# An antibody Fv against an Enterobacterales prophage protein

The binder covers a largely helical surface of a prophage protein from Enterobacterales, where exposed hydrophobic side chains lie among charged ones, together with an adjoining loop. Every structure and binding outcome here is predicted, and none has been measured.

Target sequence: MKKPTQSESIAMLTTSAVQALEYSRQALAVLDMWIDTLPPDDEMESFRVAAVHSLVSQASEYLVKVREVRP

Starting Fv: VH: EVQLVESGGGLVQPGGSLRLSCVASGLTSDFGTMSWVRQAPGKGLEWVSAIKVLSGAIYYSDSVKGRFTISRDSSMNTLYLQMDSLRVEDTAVYFCARGELLPIPKFFFRPRMQWYWGQGTLVTVSS VL: QSVVTQPPSVSAAPGQKVTISCSGGSFSISSSYWSWYQQLPGTAPKLLIYDSNKRASGIPDRFSGSKSGTSATLDITGLQTGDEADYYCGTWDKKRKSYVFGGGTKLTVL

H: and L: mark the antibody's heavy and light chains, each numbered sequentially, and residues without a prefix belong to the target. At the start, CDR-H1 lies against E61, V64 and R67, CDR-H2 against R25, L28 and D32, and CDR-H3 against A50, A51 and L55. The light chain reaches I35, D36, P40 and F47. Each mutant is built on and compared with the baseline, the best design so far.

## 1. H:S55T and L:S28L

This mutant is expected to be a weaker binder. In the baseline, H:S55 rests on L28 and hydrogen-bonds to D32, while L:S28 has no stable contact. The mutant has no reliable placement on the target. Threonine's extra methyl may crowd the CDR-H2 site, though the light-chain change could also contribute.

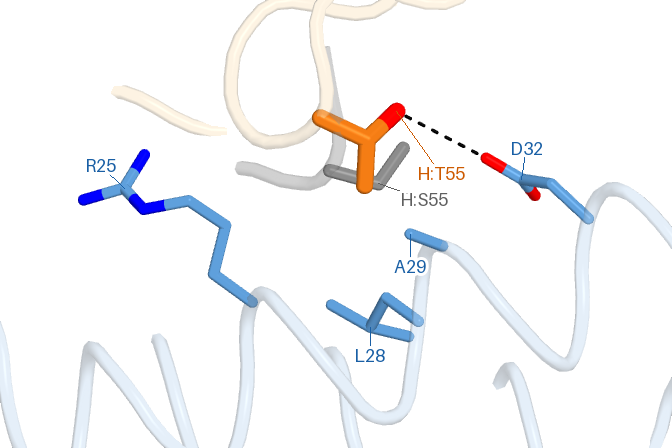
H:S55T near R25, L28, A29 and D32, with the old side chain gray, the new one orange and target residues blue. Throughout, dashed lines are the polar contacts of just the one model drawn; the text follows the consensus of the predictions, so the two can differ.

## 2. H:P103Y, H:F108V and L:I29Y

The modelled interface is about as good as before. H:Y103 lies against A50, which the proline only grazed, and hydrogen-bonds to the F47 backbone. L:Y29 reaches P40. The smaller H:V108 keeps L55 but gives up A51, and H:F31 loses S57. Gains and losses may cancel, and the baseline stands.

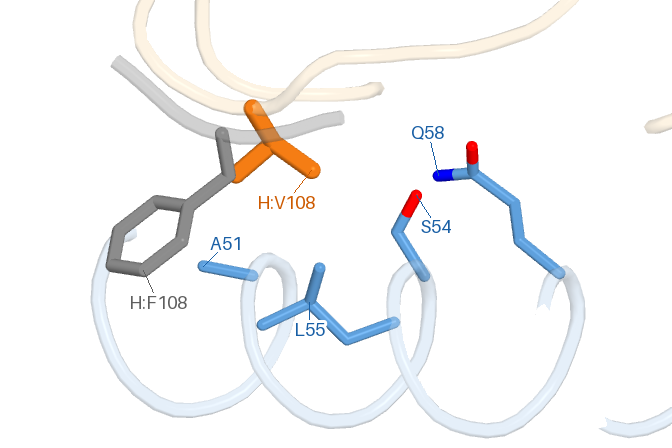
H:F108V beside A51, S54, L55 and Q58.

## 3. H:F31I, H:A57S and H:F108Y

Together these changes are expected to help. H:I31 keeps the phenylalanine's contacts with S57 and E61 and adds Q58. H:S57 sits against D32 as alanine did, but now offers the carboxylate a hydrogen bond. H:Y108 holds L55 and releases A51. Nearby, the H:D30 backbone bonds to E61, H:L54 meets S57 and H:Y59 meets D36. No single change can take the credit, and all three enter the baseline.

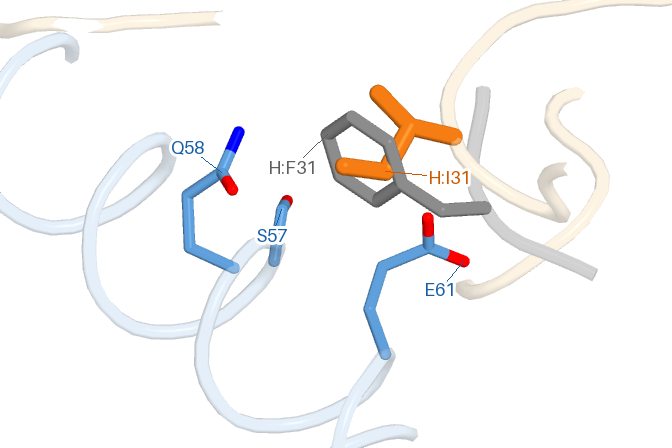
H:F31I with S57, Q58 and E61.

## 4. L:K97L

This single change is predicted to make the Fv bind more tightly. The CDR-L3 lysine lies against D36 without forming a salt bridge, so its charge may contribute little. Leucine keeps the contact, and L:K94 gains a hydrogen bond to the D36 backbone, suggesting a better-seated loop. L:L97 is carried forward.

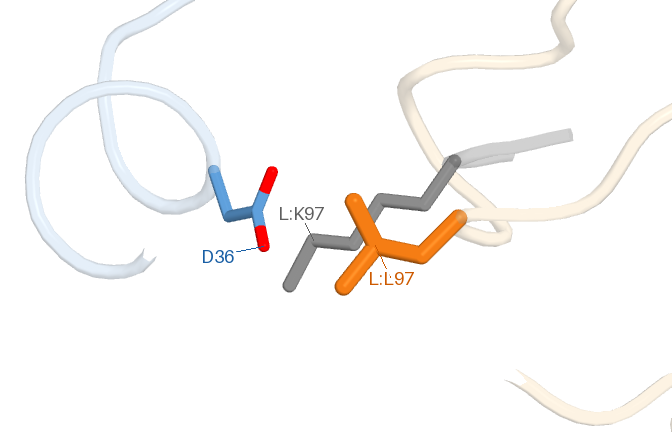
L:K97L next to D36.

## 5. H:Y108A and L:K94R

The predicted binding is essentially unchanged. H:Y108, which touches A51 in the current baseline, becomes an alanine with no lasting contact. L:K94 hydrogen-bonds to the backbone of I35, D36 and L38, whereas arginine bonds to the backbone of I35 and P40 and to S46. The large ring seems dispensable in this combination, but neither change is kept.

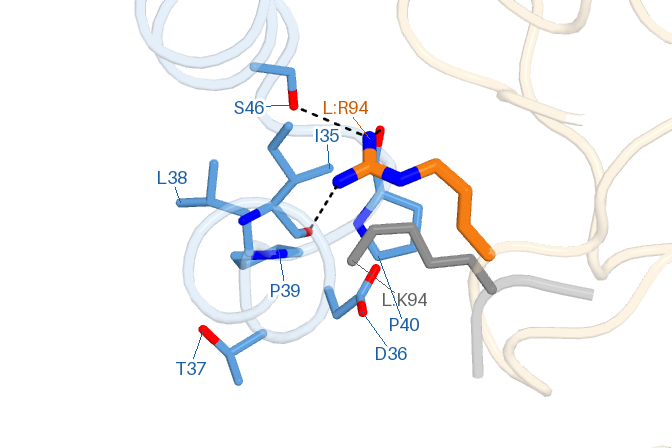
L:K94R among I35, D36, L38, P40 and S46.

## 6. H:S29G, H:S55A and H:S57E

The modelled interface deteriorates sharply. Each serine supplies a hydrogen bond, H:S29 to E61 and the other two to D32. The mutant removes these hydroxyls, introduces an acid where it could repel D32, and finds no dependable pose. Any of the changes could be responsible.

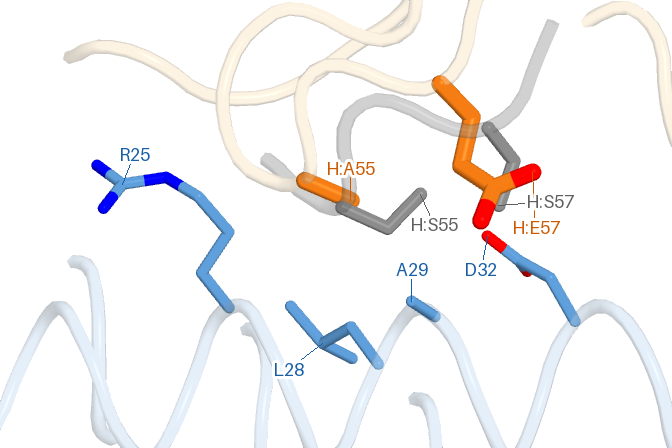
H:S55A and H:S57E near R25, L28, A29 and D32.

## 7. H:S57Y

Tyrosine here is expected to hurt. Its ring covers D32 and M33 and its hydroxyl reaches D36, but the serine's hydrogen bond to D32 disappears. A compact donor apparently suits this spot better than a larger side chain with a wider footprint.

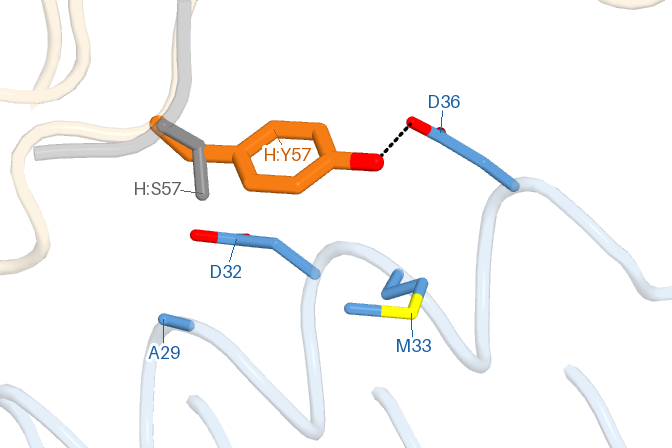
H:S57Y with A29, D32, M33 and D36.

## 8. H:S57Y and H:F107V

The pair is predicted to bind more weakly than the baseline. Tyrosine again trades the D32 hydrogen bond for one to D36. In CDR-H3, H:F107 lies against F47, while valine merely brushes A51. Since H:S57Y is unfavorable alone, the cost of losing that aromatic contact is unclear.

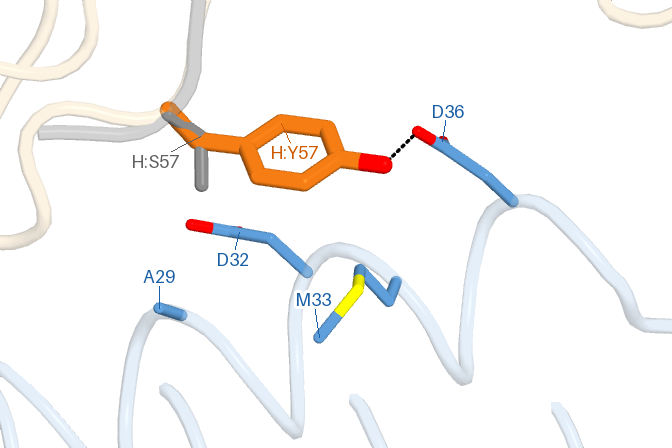
H:S57Y alongside A29, D32, M33 and D36.

## 9. H:K52R and L:K94R

These changes leave the modelled interface neither better nor worse. H:R52 preserves the lysine's salt bridge to D32. L:R94 keeps hydrogen bonds to the I35 and L38 backbone, drops the one to D36 and adds one to S46. Either basic residue seems workable at both positions, and the baseline retains its lysines.

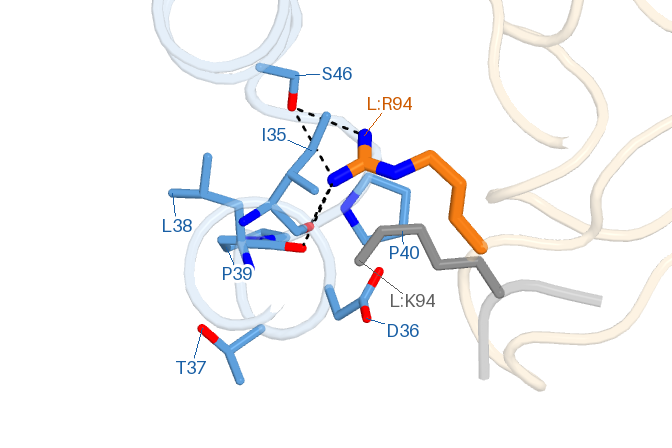
L:K94R near I35, D36, L38, P40 and S46.

## 10. H:I31V and H:S55M

This mutant is expected to be a much weaker binder. Valine shortens the side chain lying on S57 and E61. Methionine puts bulk where H:S55 fits against L28 and A29, and cannot replace its hydrogen bond to D32. No convincing pose emerges. H:S55M is the more drastic change chemically, but its effect is not isolated.

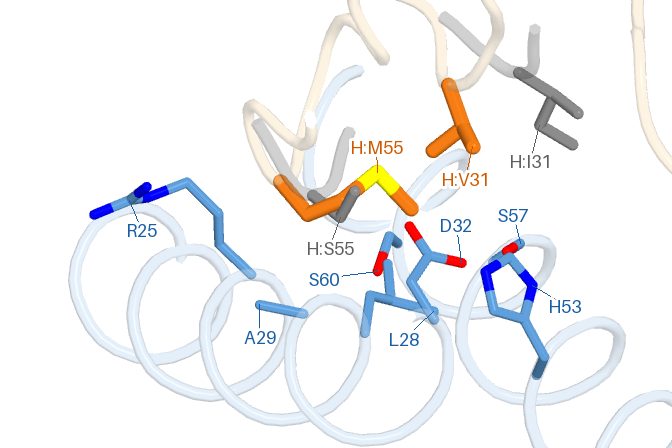
H:S55M and H:I31V with L28, A29, D32, S57 and S60.

## 11. H:S57N and L:L97R

The combination is expected to hurt badly. Although asparagine can donate hydrogen bonds, it only skims D32, M33 and D36. L:R97 stays against D36 and bonds to its backbone, without a salt bridge. L:K94 gains a bond to S46, but H:L54 loses S57 and S60, and the H:D30 backbone loses E61. The heavy chain's hold seems to loosen well beyond the changed positions.

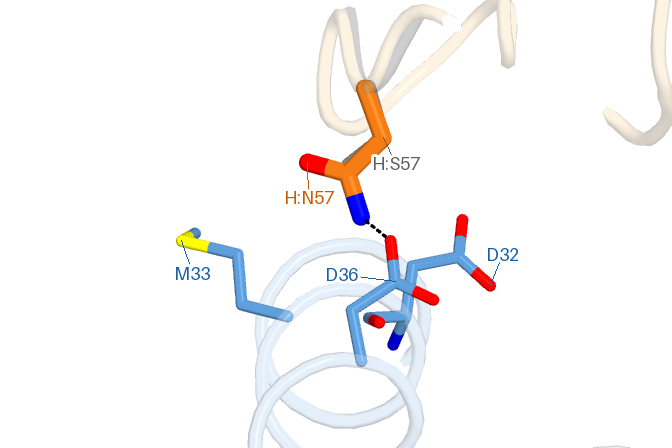
H:S57N near D32, M33 and D36, with the old binder laid onto the new pose.

## 12. H:S55D

On its own, this change is predicted to make the Fv bind far more weakly. Aspartate replaces the hydroxyl bonded to D32 with a like charge, next to the nonpolar L28 and A29, and the complex can no longer be placed with confidence. Repulsion is plausible, but neutral replacements also appear in unfavorable mutants, so serine's size and hydroxyl may both matter.

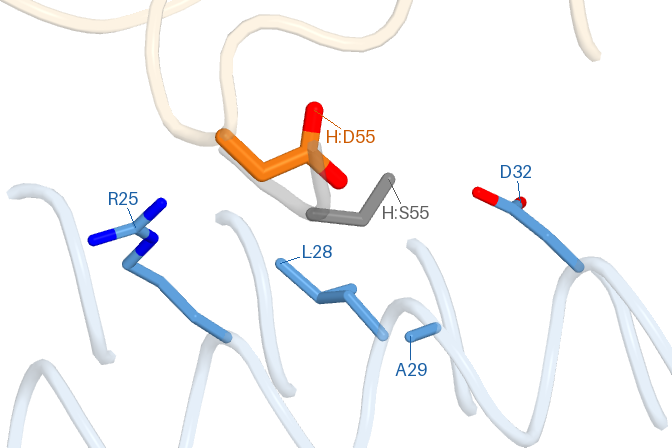
H:S55D beside R25, L28, A29 and D32.

## 13. H:S29A and H:Y59H

With these changes the modelled interface deteriorates markedly. Alanine cannot make the H:S29 hydrogen bond to E61. Histidine still bonds to D36 but lacks the tyrosine's close packing. The binder shifts, separating H:I31 and H:L54 from S57 and the H:D30 backbone from E61. The original residues may help position the heavy chain, though their roles are not tested separately.

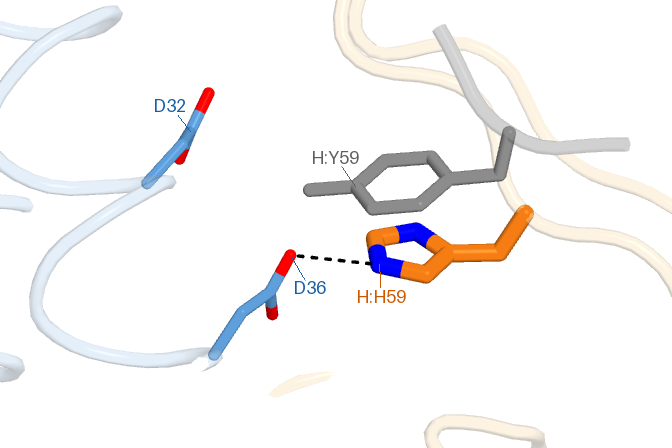
H:Y59H with D32 and D36.

## 14. H:S55D and L:K94R

A much weaker binder is expected from this pair. The baseline bonds to D32 through H:S55 and to the backbone of I35, D36 and L38 through L:K94, while the mutant has no trustworthy pose. H:S55D alone behaves the same way, and arginine offers no rescue.

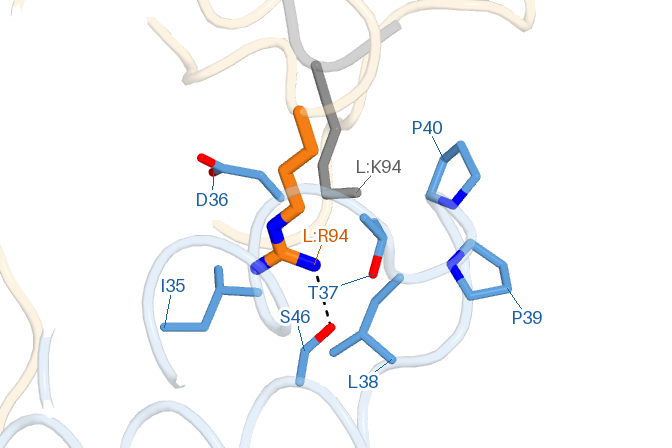
L:K94R beside I35, D36, L38, P40 and S46.

## 15. H:D30E and H:K106A

The modelled interface improves. In the baseline, H:D30 holds its negative charge close to E61. The longer glutamate keeps the backbone hydrogen bond to E61, lies on V64 and forms salt bridges with R25 and R67. The H:V53 backbone also gains a bond to R25. Neither lysine nor alanine at H:106 makes a stable contact, so H:D30E is the likelier cause, although it is not tested alone. Both changes are kept.

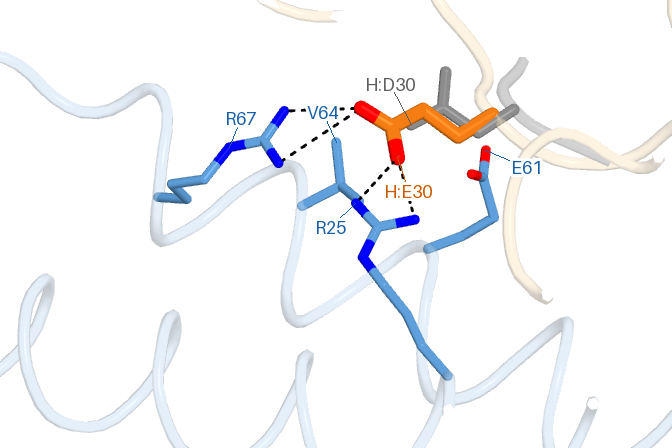
H:D30E among R25, E61, V64 and R67.

## What the predictions favor

The best design is mutant 15, which carries H:D30E, H:F31I, H:A57S, H:K106A, H:F108Y and L:K97L. It is expected to be a much stronger binder than the starting Fv, and its interface is modelled with moderate confidence.

Final Fv: VH: EVQLVESGGGLVQPGGSLRLSCVASGLTSEIGTMSWVRQAPGKGLEWVSAIKVLSGSIYYSDSVKGRFTISRDSSMNTLYLQMDSLRVEDTAVYFCARGELLPIPAFYFRPRMQWYWGQGTLVTVSS VL: QSVVTQPPSVSAAPGQKVTISCSGGSFSISSSYWSWYQQLPGTAPKLLIYDSNKRASGIPDRFSGSKSGTSATLDITGLQTGDEADYYCGTWDKKRLSYVFGGGTKLTVL

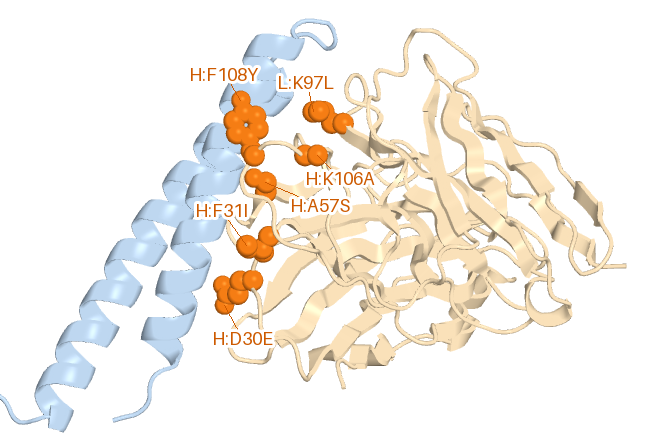
The final complex, with the target pale blue, the binder pale orange and side chains that differ from the start as orange spheres.

The predictions favor a close polar fit around D32, with serines at H:55 and H:57 and a basic residue at H:52. Every mutant that replaces either serine fares worse, and the single changes argue specifically against an acid at H:55 and a large ring at H:57.

Around E61, the favored design has a hydroxyl at H:29, isoleucine at H:31 and a glutamate at H:30 long enough to reach R25 and R67. H:L54 supplies nonpolar contact with L28. At D36, the models favor tyrosine at H:59 and leucine over lysine at L:97, while lysine or arginine at L:94 engages the neighboring backbone. H:108 appears more tolerant. Avoid adding bulk or charge merely to gain contacts, especially at the expense of the hydrogen bonds to D32 and E61.